The starting design is an antibody Fv modelled against an acidic surface of acyl carrier protein from Myxococcia.

Target sequence: MTDIKIKLAIEFSIAESDLEDGLAEYDELSVDSLIRQILDKSIAVDDIACTIVEGPNNLEEVDELRTASAAG

Starting design: VH: QVQLVQSGAEVKKPGASVKVSCKASGYTFTRRILHWVRQAPGQGLEYMGWIRPKSGDTNYAQKFQGRVTMTRDTSISTVYMEVRRLRSDDTAVYYCATRGKNSYVWGQGTLVTVSS VL: DIVMTQSPSSLSASVGDRVTITCRASQNIHKSLHWYQHEPGKAPKLLIYAASNLAGGVTSRFSGSGSGTDFTLTISTLQPEDFATYYCLQSRSSVRTFGGGTKVDIK

Folding the sequences together gives this model.
Amino acid sequence: MTDIKIKLAIEFSIAESDLEDGLAEYDELSVDSLIRQILDKSIAVDDIACTIVEGPNNLEEVDELRTASAAG
Amino acid sequence: QVQLVQSGAEVKKPGASVKVSCKASGYTFTRRILHWVRQAPGQGLEYMGWIRPKSGDTNYAQKFQGRVTMTRDTSISTVYMEVRRLRSDDTAVYYCATRGKNSYVWGQGTLVTVSS
Amino acid sequence: DIVMTQSPSSLSASVGDRVTITCRASQNIHKSLHWYQHEPGKAPKLLIYAASNLAGGVTSRFSGSGSGTDFTLTISTLQPEDFATYYCLQSRSSVRTFGGGTKVDIK
Repeated sequence: MTDIKIKLAIEFSIAESDLEDGLAEYDELSVDSLIRQILDKSIAVDDIACTIVEGPNNLEEVDELRTASAAG
Repeated sequence: QVQLVQSGAEVKKPGASVKVSCKASGYTFTRRILHWVRQAPGQGLEYMGWIRPKSGDTNYAQKFQGRVTMTRDTSISTVYMEVRRLRSDDTAVYYCATRGKNSYVWGQGTLVTVSS
Repeated sequence: DIVMTQSPSSLSASVGDRVTITCRASQNIHKSLHWYQHEPGKAPKLLIYAASNLAGGVTSRFSGSGSGTDFTLTISTLQPEDFATYYCLQSRSSVRTFGGGTKVDIK
């Protein structure tokens, strides 16, 4: 009852090679996990939940977008 | 293709040291953490620690603090893992592993046998 | 280090059975829990990452659930190729920790 919940939406663009490097550097397989790890180190707030609102969450989904873009 | 190739099997006596190498290819060596994991005969997987090749930073599991040293040579894309003061219960297959595109890539394993 | 308690340590099952394996963490690890399949003589294979995400190329017979301290791996319909040892791995802390493993044997 005493907690204040805040939801934010963040949008960014990133080259596929930079995303792959970032995921590997932080030892993460998904974007939401990567962002959560970064935020955990930068903000003194417990229980940060990160979810993808729009766009790919992993490199497999990036590959799917590339295939769809080439087709259309 | 991301690939990790480890040095060959070793037989050591108790009290000795062993240094296992892990040569990486197929990716930018300095951009990925490299992990070490071992498995003793009949036992489960045991995490040993990691090294960040760019900085040389390491982090070791508590059990191995003081006995394990991980180093790297970026000029040949190789990580080394050394275990000192070997005991018979250090007999195990030692694996290096790193992040691939959608999963993890493991070395072929290095058997280290410690016997008197 | 964070202790992962995995159960059962072994089980026997038949092809077609539903198999459930659990891991409990000694402290809150959020969703930083991954499941691996390991066959002797082969490298461990990632099945589930971040508690519930199916790894690339892994059959949908595998699923994961949980957050916080309690996690479950489920094999919906056991197949002959699923007889292996399964491990959970936490990555919340810098030092990772495996569970003790669960050997799934044919009945």

Binder residues are marked HC (heavy chain) or LC (light chain), and unmarked residues are the target's. Numbering runs sequentially along each chain.

The Fv sits over a target loop, where HC His35, HC Tyr104 and LC Arg96 converge on Asp27, while HC Arg99, HC Tyr104 and LC Tyr49 lie against Leu29. CDR-H3 also reaches the helix bearing Glu60 and Asp63, and CDR-L1 faces the basic Arg36. All structures and outcomes here are predictions, untested by experiment. Each candidate is compared with the baseline, the best design so far.

## HC 99 and 103, LC 50

What follows from HC Arg99→Thr/HC Ser103→Arg/LC Ala50→Ser? The original arginine lies against Ala24 and Leu29 and hydrogen-bonds to the Glu28 backbone, while the serine grazes Leu29 and the alanine Ser33.

The candidate is inferior by the score and cannot be placed reliably on the target. Threonine may be too short to replace arginine along the loop.

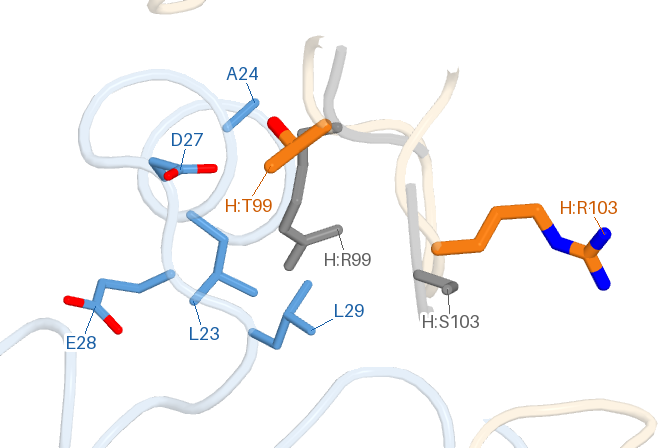
HC Arg99→Thr/HC Ser103→Arg near Ala24, Glu28 and Leu29, with old side chains gray, new ones orange and target residues blue. Dashes in these pictures mark polar contacts in a single prediction; the text goes by what most predictions agree on, which may be fewer bonds.

## HC 31 and 35, LC 28 and 32

How does HC Arg31→Pro/HC His35→Phe/LC Asn28→Asp/LC Ser32→Glu fare? The arginine brushes Asp21, Ala24 and Glu25, and the asparagine Asp47. The histidine hydrogen-bonds to Asp27, and the serine to Arg36.

The set is predicted to be tolerated, with no clear change, so the baseline stays. LC Glu32 forms a salt bridge with Arg36, but the histidine's bond disappears and the new acids sit near Glu28 and Asp47. Gains and losses plausibly cancel.

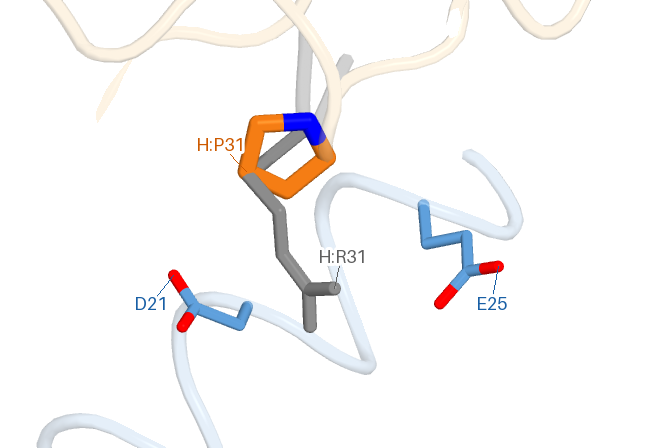
HC Arg31→Pro beside Asp21 and Glu25.

## HC 103, LC 92

What about HC Ser103→Gly/LC Arg92→Gly? The serine skims Leu29, and the arginine pairs with Asp40 while lying close to Arg36.

This candidate comes out behind in the prediction, with its placement uncertain. Removing a salt bridge and making two loops more flexible could both contribute.

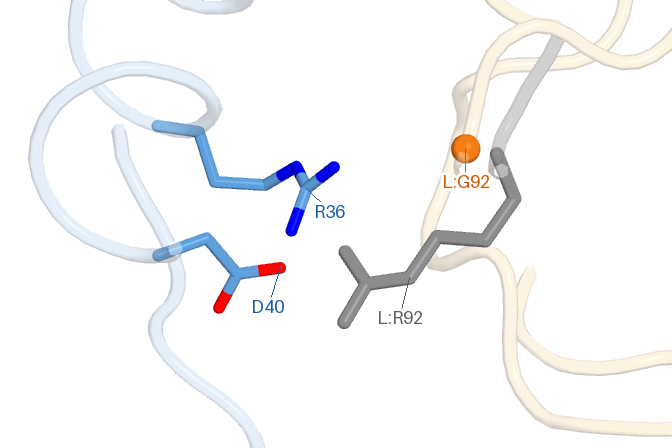
LC Arg92→Gly beside Arg36 and Asp40.

## HC 52 and 102, LC 30

What does HC Arg52→Asn/HC Asn102→Leu/LC His30→Asp do? The arginine bonds to the Glu25 backbone, the asparagine rests on Glu60, and the histidine meets Arg36 and Asp47.

It is expected to hurt, and no dependable complex emerges. Possibly asparagine falls short of Glu25, leucine suits its polar surroundings poorly, or aspartate repels Asp47.

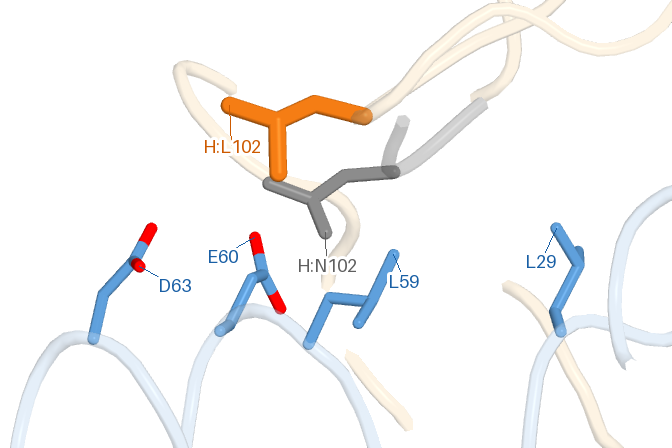
HC Asn102→Leu near Leu29, Leu59, Glu60 and Asp63.

## HC 32, 52, 99 and 103

How does HC Arg32→Ile/HC Arg52→Gly/HC Arg99→Glu/HC Ser103→Phe compare? The arginines engage, respectively, the Glu20 side chain, the Glu25 backbone and the Glu28 backbone. The serine just reaches Leu29.

The combination is computed to be unfavorable, and its contacts cannot be trusted. Stripping positive charge and adding an acid probably suits this acidic surface badly.

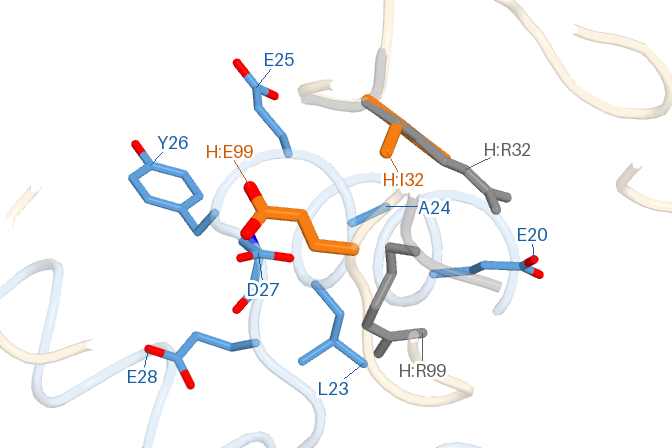
HC Arg99→Glu/HC Arg32→Ile, superimposed on the baseline's pose, near Glu20, Ala24 and Glu28.

## HC 33 and 101, LC 30

What happens with HC Ile33→Trp/HC Lys101→Arg/LC His30→Phe? The isoleucine grazes Ala24 and Glu25, the lysine lies on Leu59 and pairs with Asp63, and the histidine contacts Arg36 and Asp47.

This candidate is far superior by the score and becomes the baseline. HC Trp33 covers Tyr26 and Asp27 and hydrogen-bonds to the Glu25 backbone. HC Arg101 bridges Glu16, Glu20 and Asp63, despite nearby Arg66, and LC Phe30 adds Ile48. Larger rings likely fill spare room while arginine's broad charged group serves several acids, though their separate contributions are unknown.

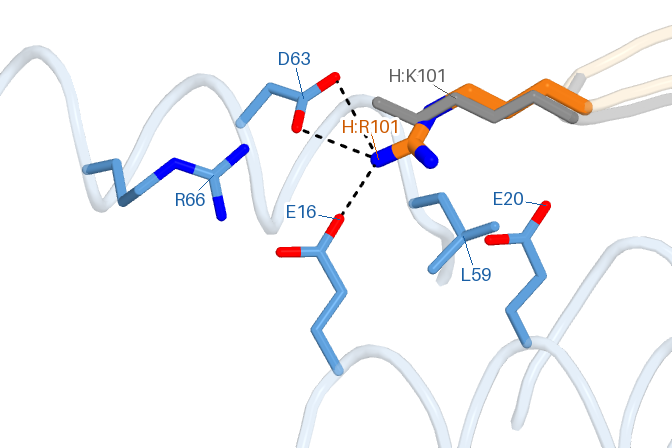
HC Lys101→Arg among Glu16, Glu20, Leu59, Asp63 and Arg66.

## HC 33 and 99

Where does HC Trp33→Ile/HC Arg99→Asn lead? The tryptophan spans Glu25 to Asp27, and the arginine touches Leu23, Ala24, Leu29 and the Glu28 backbone.

It comes out far behind in the prediction. Isoleucine makes no lasting contact, and asparagine keeps only the backbone bond, suggesting that packing around this loop matters.

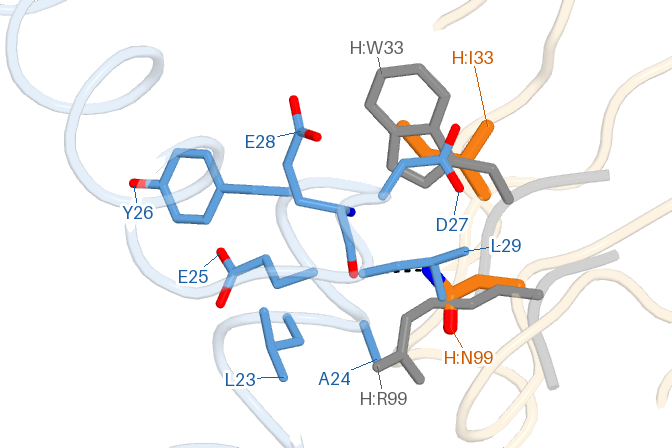
HC Arg99→Asn/HC Trp33→Ile along the stretch from Leu23 to Leu29.

## LC 32, 55 and 92

What is the effect of LC Ser32→Asp/LC Ala55→Leu/LC Arg92→Lys? The serine now only brushes Arg36, the alanine has no stable partner, and the arginine engages Asp40 and the Asp46 backbone.

The set is inferior by the score. Aspartate bonds to Ser33 and Arg36 but sits near Glu28, leucine grazes Glu60, and lysine lies against Arg36, giving up Asp40 and Asp46. In this combination, the losses may outweigh the new bonds.

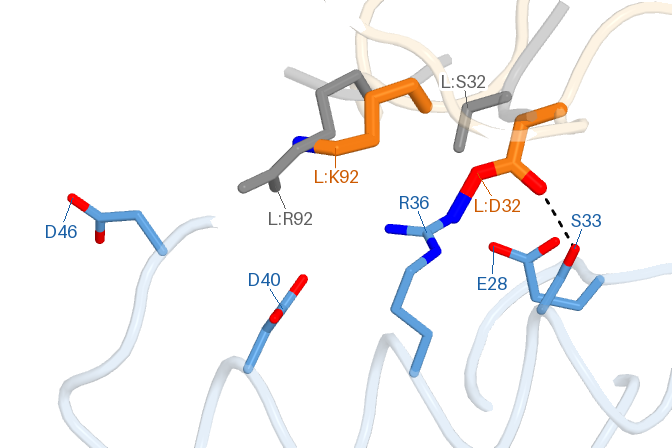
LC Arg92→Lys/LC Ser32→Asp near Glu28, Ser33, Arg36, Asp40 and Asp46.

## HC 31 and 99, LC 50

How about HC Arg31→Lys/HC Arg99→His/LC Ala50→Leu? The first arginine pairs with Asp21, the second lines the central loop, and the alanine skims Ser30 and Ser33.

This is computed to be unfavorable. Lysine keeps the salt bridge, histidine keeps the loop contacts and adds Asp27, and leucine meets Leu29, Ser30 and Ser33. Some light-chain packing on Ile48 and Ser30 goes elsewhere, but the contacts offer no clear explanation.

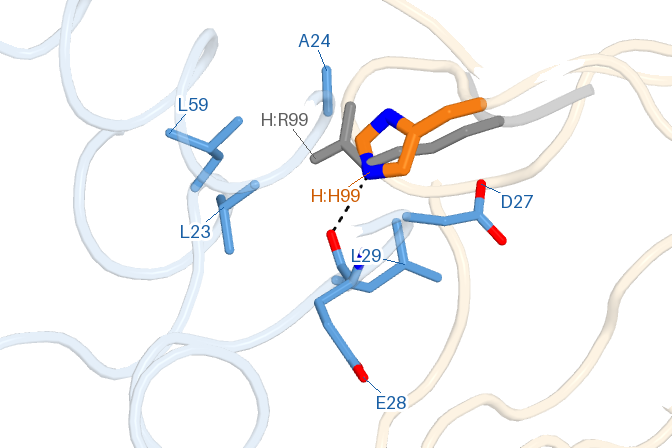
HC Arg99→His among Leu23, Ala24, Asp27, Glu28 and Leu29.

## HC 31 and 102, LC 55 and 92

What comes of HC Arg31→Lys/HC Asn102→Gln/LC Ala55→Leu/LC Arg92→Lys? The arginines pair with Asp21 and Asp40 respectively, the asparagine bonds to the Glu60 backbone, and the alanine lacks a regular contact.

The candidate comes out ahead in the prediction, and all four substitutions carry forward. HC Gln102 bonds to the backbones of Leu29 and Leu59. LC Leu55 grazes Glu60, which gains hydrogen bonds from LC Tyr49 and LC Gly56. HC Lys31 retains Asp21, and LC Lys92 lies against Arg36. Glutamine's longer reach is a plausible contributor, but it is not tested alone.

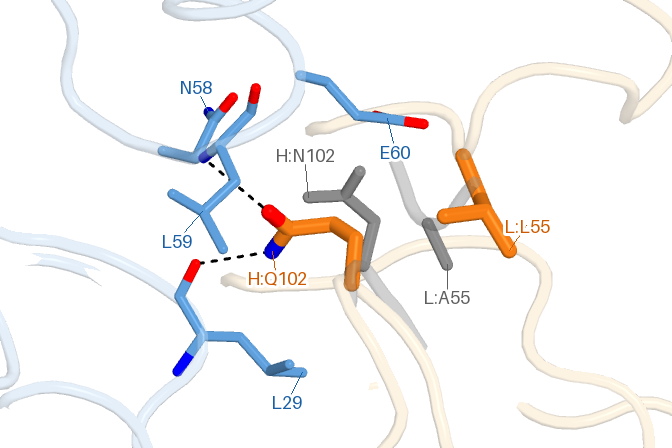
HC Asn102→Gln/LC Ala55→Leu near Leu29, Asn58, Leu59 and Glu60.

## HC 35, 99 and 102, LC 32

How does HC His35→Tyr/HC Arg99→Val/HC Gln102→Trp/LC Ser32→Thr perform? The heavy-chain residues hydrogen-bond to Asp27 and the backbones of Glu28, Leu29 and Leu59. The serine lightly touches Ser33 and Arg36.

It is predicted to be severely damaging, with no convincing placement. Bulky rings may crowd the site, and valine's side chain cannot hydrogen-bond.

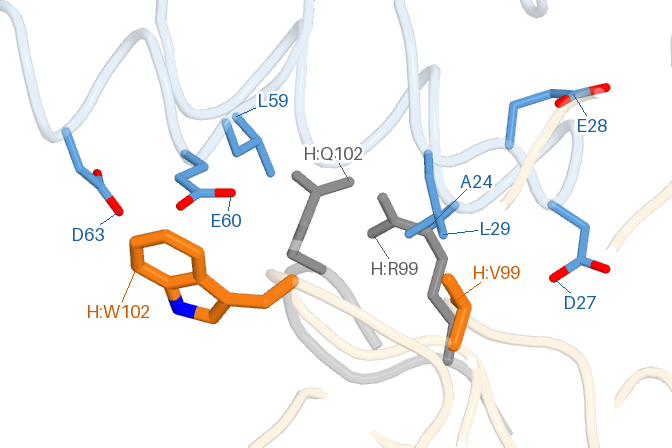
HC Arg99→Val/HC Gln102→Trp near Glu28, Leu29, Leu59 and Glu60.

## HC 99 and 102

What does HC Arg99→Lys/HC Gln102→Lys bring? Both outgoing residues bond to target backbone, arginine at Glu28 and glutamine at Leu29 and Leu59.

The pair is expected to hurt. HC Lys99 still lies along the loop and HC Lys102 gains a salt bridge with Asp63, but those backbone bonds vanish. Positive charge alone seems a poor substitute for well-placed hydrogen bonds.

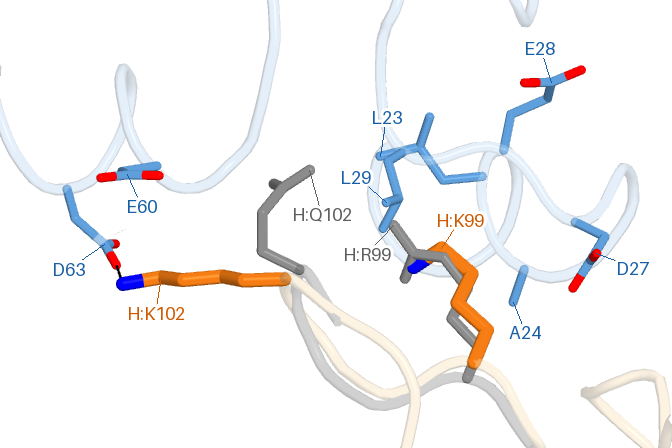
HC Arg99→Lys/HC Gln102→Lys near Glu28, Leu29, Glu60 and Asp63.

## LC 32 and 94

What follows from LC Ser32→Asp/LC Ser94→Asp? The first serine brushes Ser33 and Arg36, while the second has no persistent contact.

The pair is predicted to be advantageous and joins the baseline. LC Asp32 hydrogen-bonds to Ser33 and pairs with Arg36, despite nearby Glu28. LC Asp94 just reaches Gln37 and Lys41, and LC Lys92 leaves Arg36. Acids probably complement this basic patch, though LC Asp32 also appears in an earlier losing set, so context seems to matter.

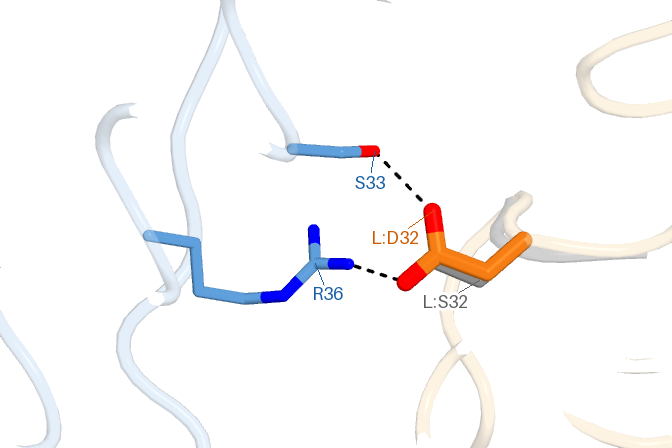
LC Ser32→Asp beside Ser33 and Arg36.

## HC 33, 102 and 103

How does HC Trp33→Lys/HC Gln102→Asn/HC Ser103→Met fare? The tryptophan covers Tyr26 and Asp27, the glutamine links Leu29 and Leu59, and the serine grazes Leu29.

It is far inferior by the score, and its position on the target is unresolved. Losing the ring may be costly, as may shortening the amide or adding methionine's bulk.

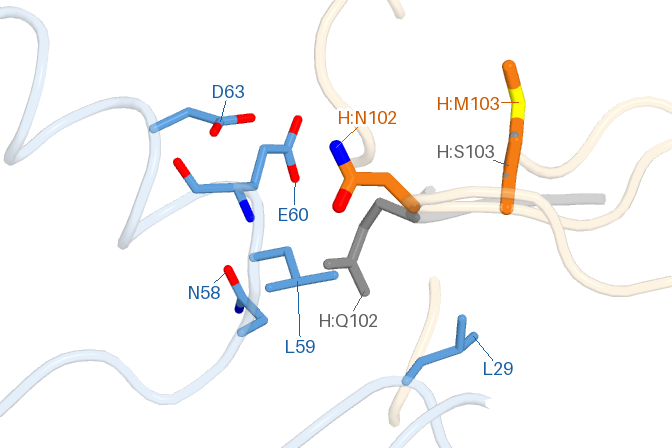
HC Gln102→Asn/HC Ser103→Met near Leu29, Asn58, Leu59 and Glu60.

## HC 33, 99 and 102, LC 55

What about HC Trp33→Tyr/HC Arg99→Gly/HC Gln102→Ser/LC Leu55→Lys? The heavy-chain residues hold the backbone at Glu25, Glu28, Leu29 and Leu59, and the leucine skims Glu60.

This is computed to be strongly unfavorable. The Fv shifts, tyrosine retains only Asp27, and glycine scarcely reaches Leu29. Serine and lysine both bond to Glu60, which apparently cannot make up for the lost loop contacts.

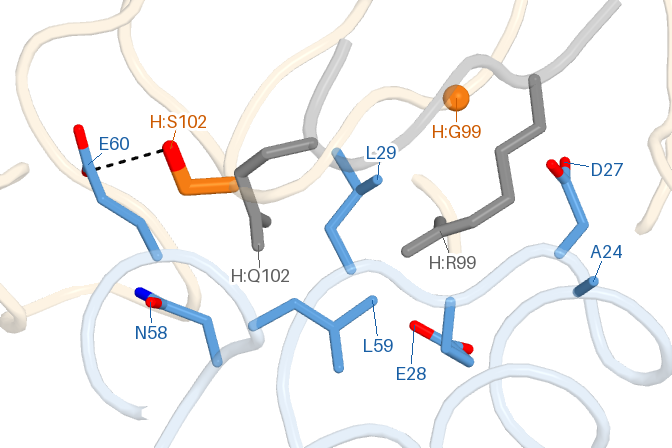
HC Gln102→Ser/HC Arg99→Gly near Glu28, Leu29, Asn58 and Glu60.

## HC 33 and 102

What happens when HC Trp33→Ile/HC Gln102→Asn restores two starting residues? The tryptophan contacts Glu25 through Asp27, and the glutamine Leu29, Leu59 and Glu60.

The candidate comes out far behind in the prediction. Isoleucine touches only Asp27 and asparagine only Glu60. Both smaller residues probably leave too much of the site unengaged, even with HC Arg99 present.

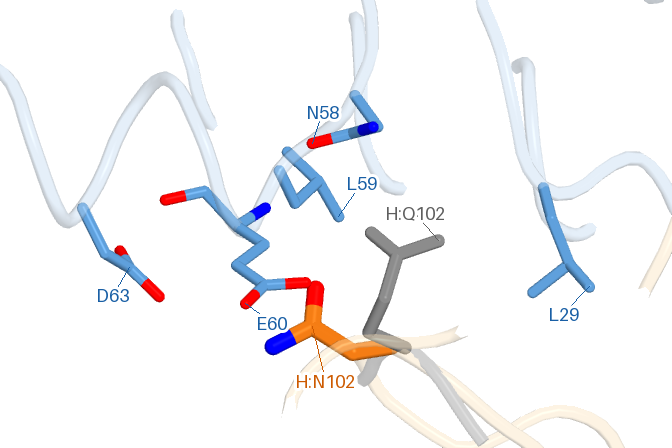
HC Gln102→Asn near Leu29, Leu59 and Glu60.

## HC 32, LC 30

How does HC Arg32→Ser/LC Phe30→Tyr compare? The arginine now only brushes Glu20 and Ala24, while the phenylalanine rests against Arg36, Asp47 and Ala49.

The pair is predicted to be damaging. Tyrosine keeps only Asp47, serine grazes Ala24, and light-chain hydrogen bonds to Ser33 and Glu60 disappear. The added hydroxyl may displace the ring, and the lost positive charge may also count.

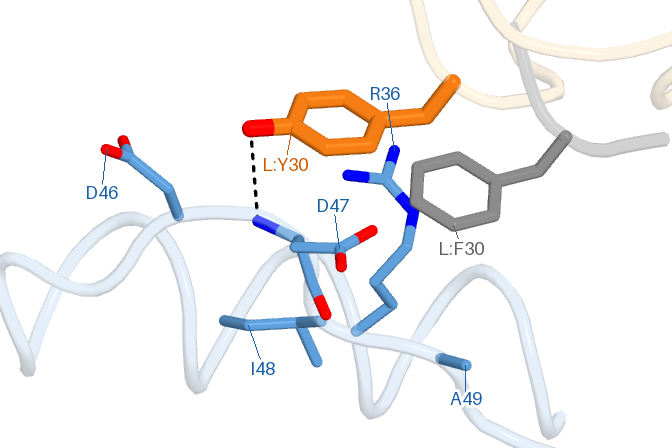
LC Phe30→Tyr near Arg36, Asp47, Ile48 and Ala49.

## What does this target want from a binder?

The best design, far superior to the start by the score, carries HC Arg31→Lys/HC Ile33→Trp/HC Lys101→Arg/HC Asn102→Gln and LC His30→Phe/LC Ser32→Asp/LC Ala55→Leu/LC Arg92→Lys/LC Ser94→Asp. Its interface is modelled with confidence.

Its sequence: VH: QVQLVQSGAEVKKPGASVKVSCKASGYTFTKRWLHWVRQAPGQGLEYMGWIRPKSGDTNYAQKFQGRVTMTRDTSISTVYMEVRRLRSDDTAVYYCATRGRQSYVWGQGTLVTVSS VL: DIVMTQSPSSLSASVGDRVTITCRASQNIFKDLHWYQHEPGKAPKLLIYAASNLLGGVTSRFSGSGSGTDFTLTISTLQPEDFATYYCLQSKSDVRTFGGGTKVDIK

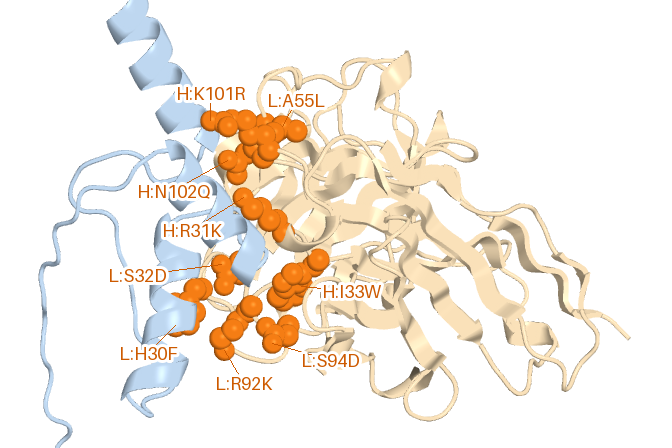
The whole final complex, with the target pale blue, the binder pale orange and side chains that differ from the start as orange spheres.

Because substitutions always come in groups, preferences at single positions are inferences. At the center, the predictions favor large side chains that both pack and hydrogen-bond to target backbone: HC Trp33 at Glu25, HC Arg99 at Glu28, and HC Gln102 between Leu29 and Leu59. HC His35, HC Tyr104 and LC Arg96 supply polar partners for Asp27, while LC Tyr49 and the LC Gly56 backbone hold Glu60.

Around that center, they favor locally matched charge. HC Lys31, HC Arg52 and HC Arg101 meet the acidic helices, and LC Lys92 pairs with Asp47. The basic patch at Arg36 and Lys41 instead suits LC Asp32 and LC Asp94 together, with the nonpolar ring of LC Phe30 against Arg36.

The predictions argue against replacing HC Trp33 or HC Arg99, and against trading backbone hydrogen bonds for an extra salt bridge. They also counsel keeping HC Ser103: its contact is slight, yet every candidate that alters it loses a reliable placement on the target.